Designing an antibody Fv against a DinB family protein

The site on this target, a DinB family protein from an Acidimicrobiia bacterium, poses a mixed chemical problem. It is mostly loop, bordered by helix, and its hydrophobic side chains lie among acidic residues and polar backbone groups. A binder has to cover the greasy parts without stranding the polar ones away from water. All structures and binding outcomes here are computed predictions, not measurements.

Target: MERPIRSKAVSERQNLAEFLDYQRATILLKTHGLDSTQAATRSVTPSTLTLAGIVKHLAWVEDHWFQWIFNGVDTIEPWASAPFDQDRDWEFNTARDDDIADTRILYEQACERSRRVYEGAGLDDLSVGMRDNEPFSMRWIMLHMIEETARHAGQADLLREAIDGETGQ

Starting Fv: VH: EVKLVESEGGLVQPGSSMKFSCTASGFTFGKYLMAWVRQVPGKGLEWVANIKSESDETDYLDSLKSRFIISRDNAKNILYLQMSSLKSEDTATYYCARGDEFIPFAYWGQGTTLTVSS VL: DIVMTQSQKFMSTSVGDRVSVTCKASQNINKLLAWYQQKPGQSPKALIYSASHRASGVPDRFTGSGSGTDFTLTINNVQSEDLAYFCQQYYTKYLTFGGGTKLEIK

Co-folded model of the target and the binder:
């Protein structure tokens, strides 16, 4: 699995999109070749994190920021039925019951929905959704997504190494 | 069911102080921005103050900032508005309001009337 | 401060009509505009946010449009009560309302 390039001398939009895609591809690489049991393993004690949990969480984060917050689009499944008010970590907790292949597809589809949103928006465009009556720029959302995905990619590195010794790519 | 209930209003003289409370139920109070909005006869609706969900950071209409204090008690689910040095122009119906992710004033209380007259 | 102007204070109309309530901002506020409805003796209710998105439970006879400085609330099939409509910007943290437009139903 080959990761996309990160072009050096391009527009801000292209840099943000390529950096996010690089981190998205890193997440997918860290689950590549694992079965569902391996992906659901809490391999770094005492953490309860799993690779499956991270991928499902990031799928939710993609739809949350680009669909729900930026565009104001009603949430779709599986998030629409998720009891987040009763279980804040629902996506992490339920990921172990899913086929990892399906979770990877869920994430890939969320990423593609996100690409369609920011390809059609300017970086200074403001979200429909808010936090404490303050909207977010598309630029801010893309920076946040790079930040969050990269932090989870670092967690995934350690989880994968603990499962089967694979390091790097 | 989101419910916001303001305390009883009153008639006071200029220069007086007064404190309104708003009792909230039906939601996790501490997670939401809370606000006061007033309806001034002849002038319509006027935003008074906001208090943010996590930081309790506050914002005020500039002309009221020196005289009005918004605060909240998340343990009791109560929003407050402390008003001092009241003037006749403060005569209004005061509404407790809750924001959400999309709407600045998504839910409103029934309103409570302050009359400031000499 | 951003001044919100609703130039028509009163509009005469009949049940079943289509009316447009206008709102003008003193500067570009992007799409960060809400519309509220108020019935006599009641508190305001949110109708529209982000210029064109209906709040939960609001019927589709209410539509919002506009961006920048010029905004319109279109009301299809006007109902039989006198109602007031207010616009409100939230582009800045210093929130401001329009003066309101009251429908007078014949």
């Amino acid at each position: 699995m080959e990761r996309p390039i990160r072009s050096k001398a391009v527009s801000e939009r292209q840099n943000l999109a390529e950096f996010l895609d690089y981190q998205r591809a890193t997440i997918l690489l860290k689950t590549h070749g694992l079965d569902s049991t391996q992906a659901a393993t809490r391999s770094v004690t005492p953490s309860t994190l799993t690779l499956a949990g991270i991928v499902k969480h990031l799928a939710w984060v993609e739809d949350h920021w680009f669909q729900w917050i930026f565009n104001g689009v009603d949430t779709i499944e599986p998030w629409a039925s998720a009891p987040f008010d009763q279980d804040r970590d629902w996506e992490f907790n339920t990921a172990r019951d899913d086929d990892i292949a399906d979770t990877r597809i869920l994430y890939e589809q969320a990423c593609e929905r996100s690409r369609r949103v920011y390809e059609g928006a300017g970086l200074d465009d403001l979200s429909v959704g808010m936090r404490d009556n303050e909207p977010f720029s598309m630029r801010w959302i893309m920076l946040h997504m790079i930040e969050e995905t990269a932090r989870h990619a670092g967690q995934a590195d350690l989880l994968r190494e603990a499962i089967d010794g694979e390091t790097g790519q | 069911e989101v419910k916001l209930v303001e305390s009883e209003g009153g008639l006071v003289q200029p220069g007086s102080s007064m404190k309104f409370s708003c009792t909230a139920s039906g939601f996790t109070f501490g997670k939401y921005l809370m606000a006061w909005v007033r309806q001034v006869p002849g002038k319509g609706l006027e935003w008074v103050a906001n208090i943010k969900s996590e930081s309790d950071e506050t914002d005020y209409l500039d002309s009221l900032k020196s005289r009005f204090i918004i605060s909240r008690d998340n343990a009791k689910n109560i929003l407050y508005l402390q008003m001092s040095s009241l003037k006749s122009e403060d005569t209004a119906t005061y509404y407790c309001a809750r924001g959400d992710e999309f709407i600045p004033f998504a839910y409103w209380g029934q309103g409570t009337t302050l009359t400031v007259s000499s | 401060d951003i001044v919100m102007t609703q130039s028509q204070k009163f509009m005469s109309t009949s049940v079943g009509d289509r009316v447009s309530v206008t709102c003008k901002a003193s500067q570009n506020i992007n799409k960060l505009l809400a519309w509220y409805q108020q019935k006599p003796g009641q508190s305001p209710k949110a109708l529209i946010y982000s210029a064109s998105h209906r709040a939960s439970g609001v019927p589709d006879r209410f539509t919002g449009s506009g961006s920048g400085t010029d905004f319109t609330l279109t009301i299809n099939n006007v109902q039989s009560e006198d109602l007031a409509y207010f616009c409100q910007q939230y582009y800045t943290k210093y929130l401001t309302f329009g003066g309101g437009t009251k429908l007078e139903i014949k």

Numbering runs sequentially along each chain and follows no antibody scheme. At the start, heavy-chain CDR-H2 meets target D132 and E134, CDR-H3 lies against target W68 and V128 to M130, and the light chain touches target V128, M130 and P135. Each round is made from, and compared with, the working design, the best so far.

Round 1. If heavy-chain K52→G / light-chain S50→G were made, binding would probably be severely compromised. In CDR-H2, K52 rests against target D132 and forms a salt bridge with E134, while S50 in CDR-L2 touches target V128. Glycines offer neither charge nor side-chain surface, and the variant cannot be placed reliably on the target. Losing a positive charge beside an acidic loop is a plausible cause, but the effects cannot be separated. The starting Fv remains the working design.

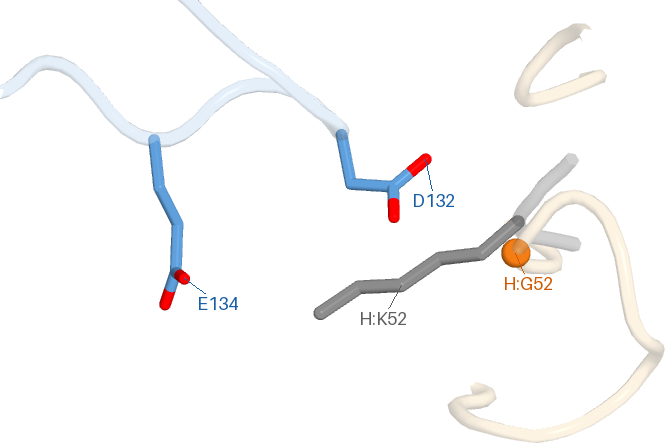
Heavy-chain K52→G beside target D132 and E134, with the old side chain in gray, the new in orange and target residues in blue. Throughout, dashed lines are the polar contacts of just the one model drawn; the description keeps to bonds found in a majority of the models.

Round 2. With light-chain H53→Y / L95→N, the binder is predicted to grip the target better. Y53 in CDR-L2 keeps the histidine's packing on target V128 and adds a hydrogen bond to the backbone of N71, which suits a longer ring tipped with a hydroxyl. In CDR-L3, L95 only grazes target N133, and N95 has no lasting contact. The tyrosine offers the more visible explanation, though the round does not isolate it. Both substitutions are carried forward.

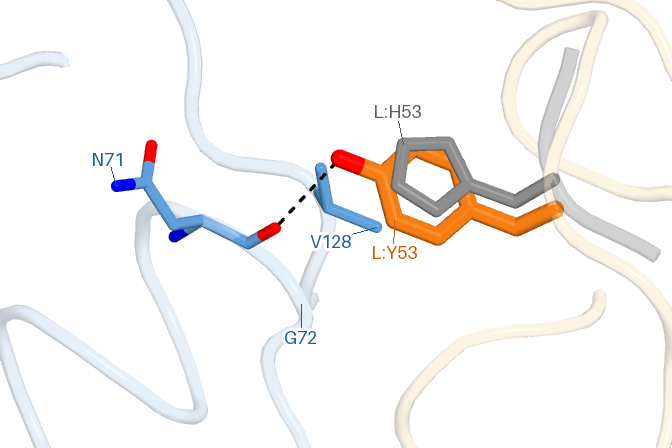
Light-chain H53→Y with target N71, G72 and V128.

Round 3. Applied to this binder, light-chain N30→Q is predicted to be beneficial for binding. N30 in CDR-L1 has no steady partner, whereas Q30 hydrogen-bonds to the backbone of target D124 and L126 and lies against L126. One extra methylene apparently brings the amide within reach of the loop. Elsewhere, light-chain L32 gains packing on target L126, heavy-chain E101 settles against target W68, and the heavy-chain P104 backbone bonds to target N133. Q30 joins the working design.

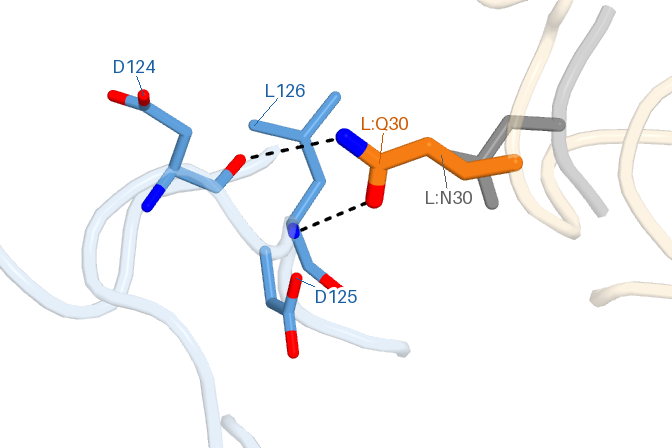
Light-chain N30→Q with target D124, D125 and L126.

Round 4. The light-chain L32→V change seems to do little to predicted binding. Leucine at this CDR-L1 position spans target L126 and P135, and the shorter valine keeps only L126. The P135 contact therefore looks dispensable while a hydrophobic side chain still meets L126. L32 stays.

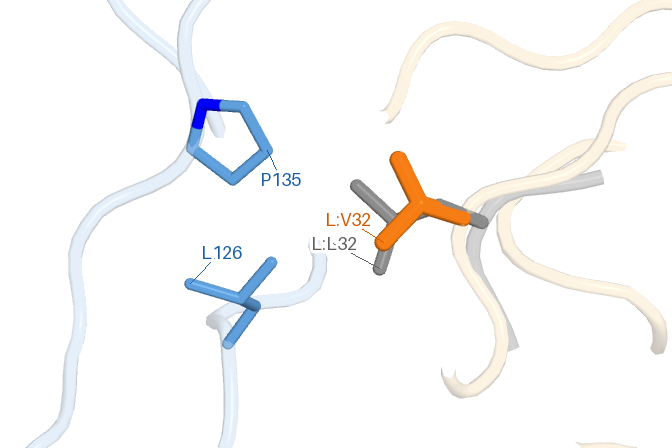
Light-chain L32→V with target L126 and P135.

Round 5. Heavy-chain E101→L weakens predicted binding. E101 in CDR-H3 both packs against and hydrogen-bonds to target W68, and pairs backbone to backbone with M130. Leucine preserves the packing and backbone pairing and adds contact with target G129, but cannot accept a hydrogen bond from the indole. That polar interaction appears to be worth more than the added greasy contact, and E101 is retained.

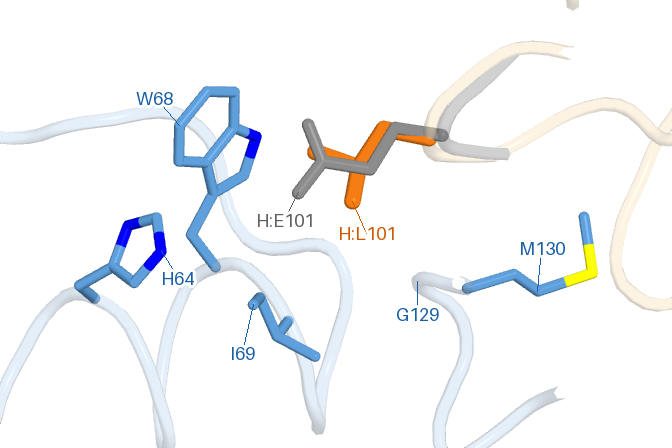
Heavy-chain E101→L with target H64, W68, I69, G129 and M130.

Round 6. If light-chain Y91→F were made, binding would probably be almost untouched. Either ring at this CDR-L3 position rests on target L126, suggesting that the hydroxyl contributes little. The working design keeps Y91.

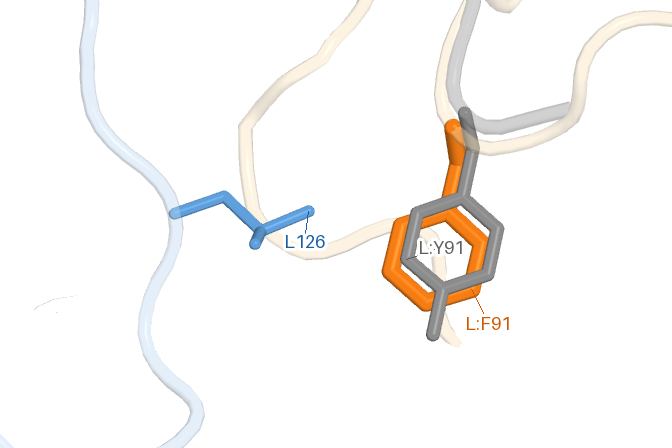
Light-chain Y91→F with target L126.

Round 7. With light-chain Y53→H, the modelled binder grips the target about the same. Tyrosine bonds to the backbone of target N71 and covers G72 and V128, whereas the restored histidine merely brushes them. The contacts do not explain why this costs so little, and the result cautions against crediting round 2 to tyrosine alone. Y53 remains.

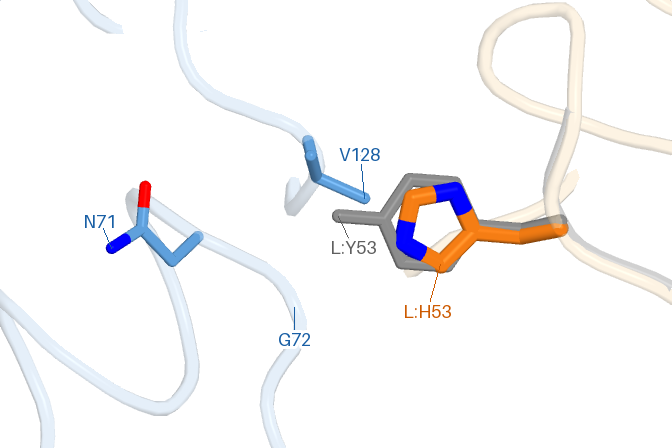
Light-chain Y53→H with target N71, G72 and V128.

Round 8. Heavy-chain F105→V is predicted to be roughly neutral for binding. F105 in CDR-H3 only skims target N133, and valine makes no steady contact. Heavy-chain L33 also loses its packing on that asparagine, and heavy-chain P104 its backbone hydrogen bond to it. These contacts with target N133 appear to carry little weight. F105 is kept.

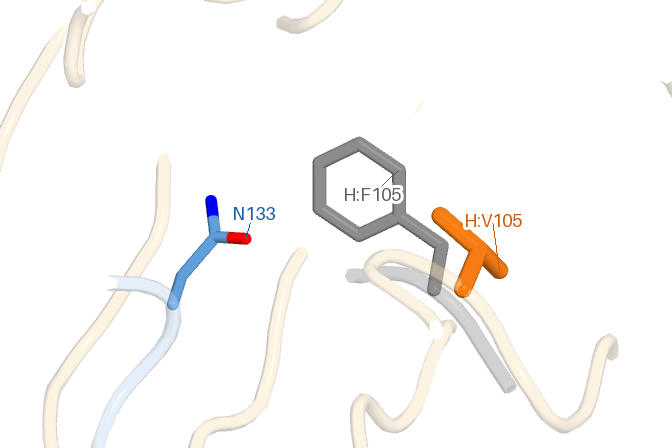
Heavy-chain F105→V with target N133.

Round 9. The heavy-chain F102→H change seems to hurt predicted binding badly. F102 in CDR-H3 lies across target W68, V128 and G129, linking helix and loop. Histidine still touches W68, bonds to its backbone and meets G72, but gives up V128 and G129. Heavy-chain E101 loses its packing on target W68 too. A smaller, more polar ring is probably a poor cover for this hydrophobic patch, even with a new hydrogen bond. F102 stays.

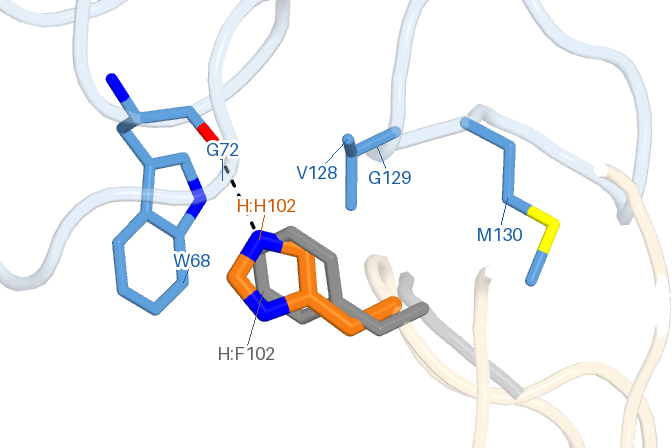
Heavy-chain F102→H with target W68, G72, V128, G129 and M130.

Round 10. Heavy-chain N50→Q / S53→N / F102→S / P104→L greatly weakens predicted binding. In the working design's CDR-H2, N50 grazes target N133 and S53 hydrogen-bonds to D132. In CDR-H3, F102 covers the hydrophobic patch, while P104 touches target M130 and bonds to N133. The variant yields no trustworthy complex, so its contacts are unknown. Losing the phenyl ring fits round 9 as an explanation, but any of the substitutions may contribute. None is adopted.

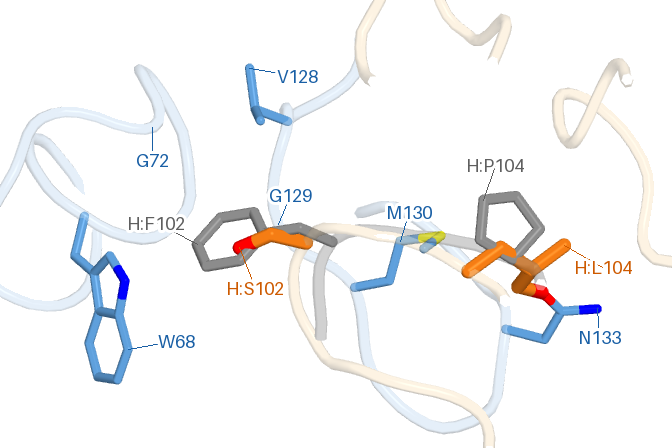
Heavy-chain F102→S / P104→L with target W68, G72, V128, G129, M130 and N133.

Round 11. If heavy-chain S53→V / light-chain Y49→D were made, binding would probably be heavily compromised. V53 keeps the backbone hydrogen bond to target D132 but replaces the serine's side-chain bond with packing. Light-chain framework residue Y49 rests on target V128, a contact that aspartate loses. Light-chain L32 picks up V128, but light-chain Q30 loses its bond to target D124, and light-chain Y53 its hold on target N71 and G72. A greasy group against an acid and a charge near a hydrophobic residue both look ill matched, though their shares are unknown. Neither is kept.

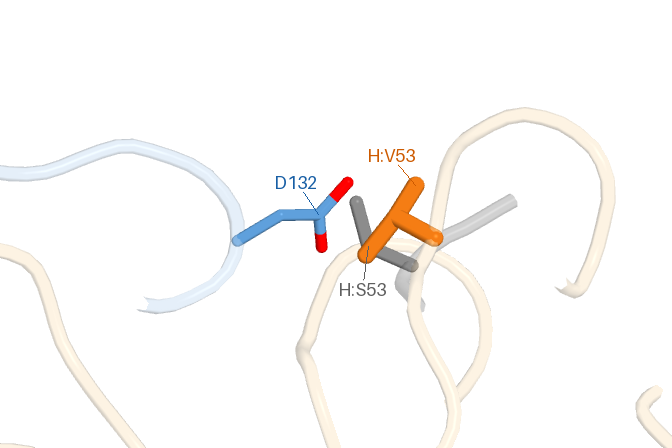
Heavy-chain S53→V with target D132.

Round 12. With heavy-chain N50→S / G99→S and light-chain S50→Y / K93→S, the binder is expected to grip the target better. Light-chain S50 touches only target V128, whereas Y50 covers S127 and V128 and hydrogen-bonds to the backbone of L126. Heavy-chain F102 also gains contact with target G72. The other changes show little: heavy-chain position 50 loses a glancing contact with target N133, heavy-chain position 99 in CDR-H3 keeps one, and light-chain position 93 in CDR-L3 has no steady partner either way. Tyrosine is the likeliest contributor, though it is not isolated. All four enter the working design.

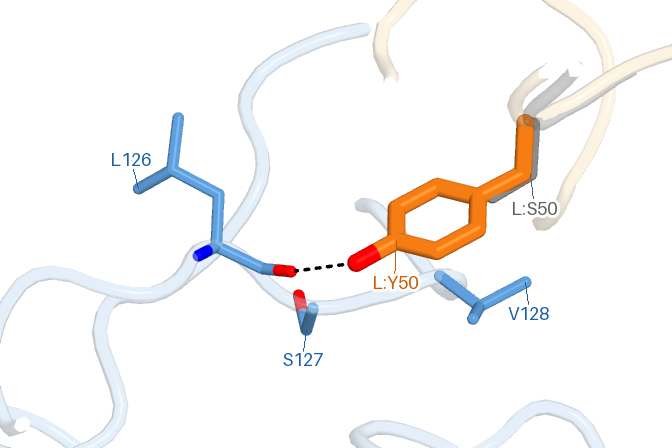
Light-chain S50→Y with target L126, S127 and V128.

Round 13. Applied to this binder, light-chain Y50→S / Y90→F is predicted to be strongly detrimental. Serine retains target V128 but loses S127 and the bond to the L126 backbone, and heavy-chain F102 lets go of target G72. In CDR-L3, F90 packs on target M130 as tyrosine does. A new hydrogen bond from light-chain N95 to target N133 does not compensate. This supports a role for light-chain Y50, although the missing Y90 hydroxyl may matter too. Both tyrosines stay.

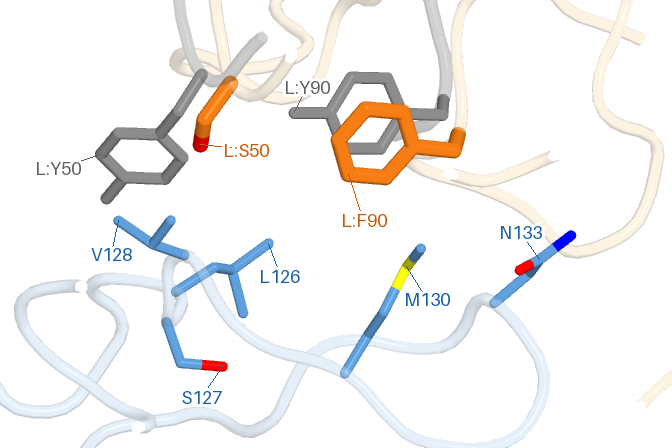
Light-chain Y50→S / Y90→F with target L126, S127, V128, M130 and N133.

Round 14. The heavy-chain I103→F change seems to do next to nothing to modelled binding. Both side chains at this CDR-H3 position make only marginal contact with target M130 and N133, so the larger ring evidently finds no useful surface. I103 is retained.

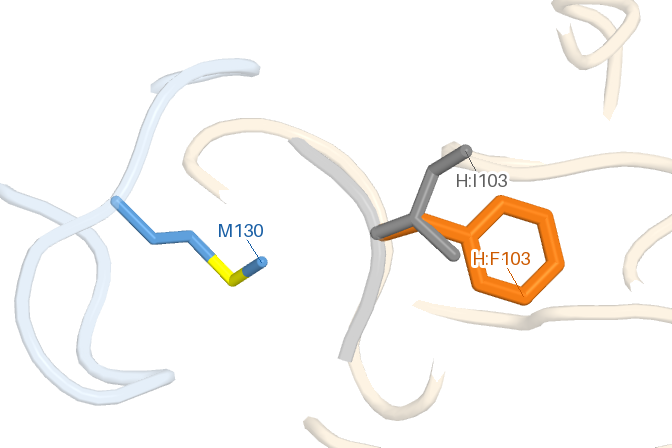
Heavy-chain I103→F with target M130.

Round 15. Heavy-chain E101→G / P104→K / F105→H with light-chain Y90→G sharply weakens predicted binding. The glycines remove the side chains with which E101 engages target W68 and Y90 meets target M130. The other substitutions alter CDR-H3 where P104 bonds to target N133 and F105 grazes it. No dependable binding arrangement emerges. Lost contacts and a floppier loop could both be responsible, and the working design is unchanged.

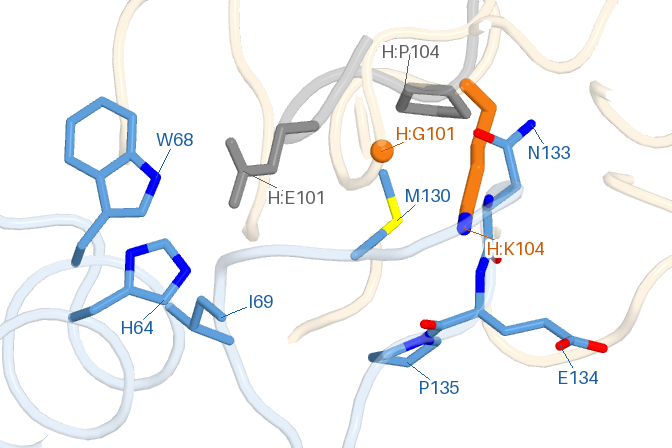
Heavy-chain E101→G / P104→K, laid onto the earlier design's pose, with target H64, W68, I69, M130, N133, E134 and P135.

Round 16. If heavy-chain Y32→F / P104→R were made, binding would probably be much the same. Y32 in CDR-H1 brushes target D132, while F32 has no regular contact. P104 bonds through its backbone to target N133, whereas R104 packs on M130 and N133 and bonds to the N133 backbone. Heavy-chain F102 meanwhile loses target G72. Gains and losses may cancel, and proline does not appear essential here. Neither substitution is carried forward.

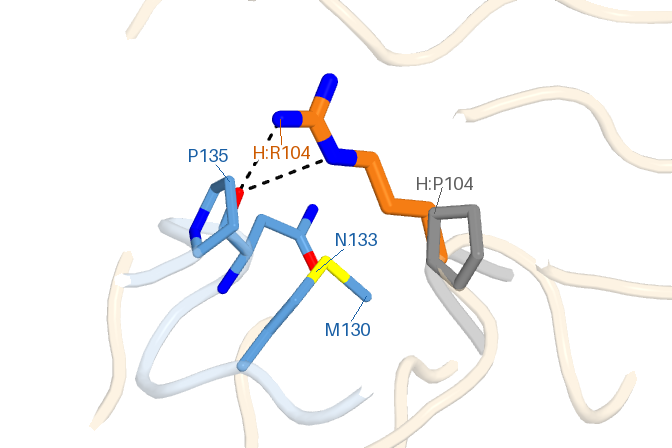
Heavy-chain P104→R with target M130, N133 and P135.

Round 17. With heavy-chain K31→Y, the predicted grip on the target is about the same. K31 in CDR-H1 sits near the like charge of target R88. Tyrosine removes that pairing but forms no stable contact. The repulsion may be mild, perhaps screened by water, and K31 stays.

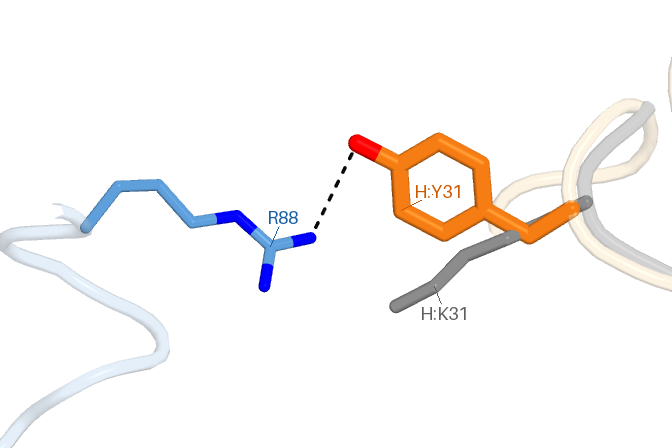
Heavy-chain K31→Y with target R88.

The best design overall is the one from round 12, carrying heavy-chain N50→S / G99→S and light-chain N30→Q / S50→Y / H53→Y / K93→S / L95→N. It is predicted to bind far better than the start, and its interface is modelled with confidence.

Final Fv: VH: EVKLVESEGGLVQPGSSMKFSCTASGFTFGKYLMAWVRQVPGKGLEWVASIKSESDETDYLDSLKSRFIISRDNAKNILYLQMSSLKSEDTATYYCARSDEFIPFAYWGQGTTLTVSS VL: DIVMTQSQKFMSTSVGDRVSVTCKASQNIQKLLAWYQQKPGQSPKALIYYASYRASGVPDRFTGSGSGTDFTLTINNVQSEDLAYFCQQYYTSYNTFGGGTKLEIK

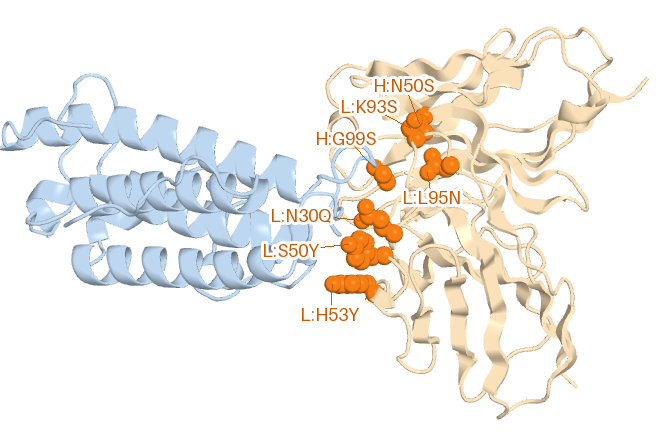
The whole final complex, with the target in pale blue, the binder in pale orange and side chains that differ from the start as orange spheres.

For this target, the predictions favor hydrophobic cover with well-placed polar groups around it. The clearest preferences are phenylalanine at heavy-chain 102 across target W68, V128 and G129, glutamate at heavy-chain 101 to hydrogen-bond with target W68, and glutamine at light-chain 30 to reach the target backbone at D124 and L126. Evidence from combined substitutions also favors light-chain Y50 along target L126 to V128, light-chain Y49 and Y90 against target V128 and M130, and a positive charge and small hydroxyl at heavy-chain 52 and 53 facing target E134 and D132.

Light-chain 32, 53 and 91 and heavy-chain 31, 103 and 105 tolerate the alternatives tried, without predicted gain. The models argue against a polar residue at heavy-chain 102, trading the hydrogen bond of heavy-chain E101 for packing alone and, less certainly, putting an acid near target V128 or stripping contacting side chains down to glycine.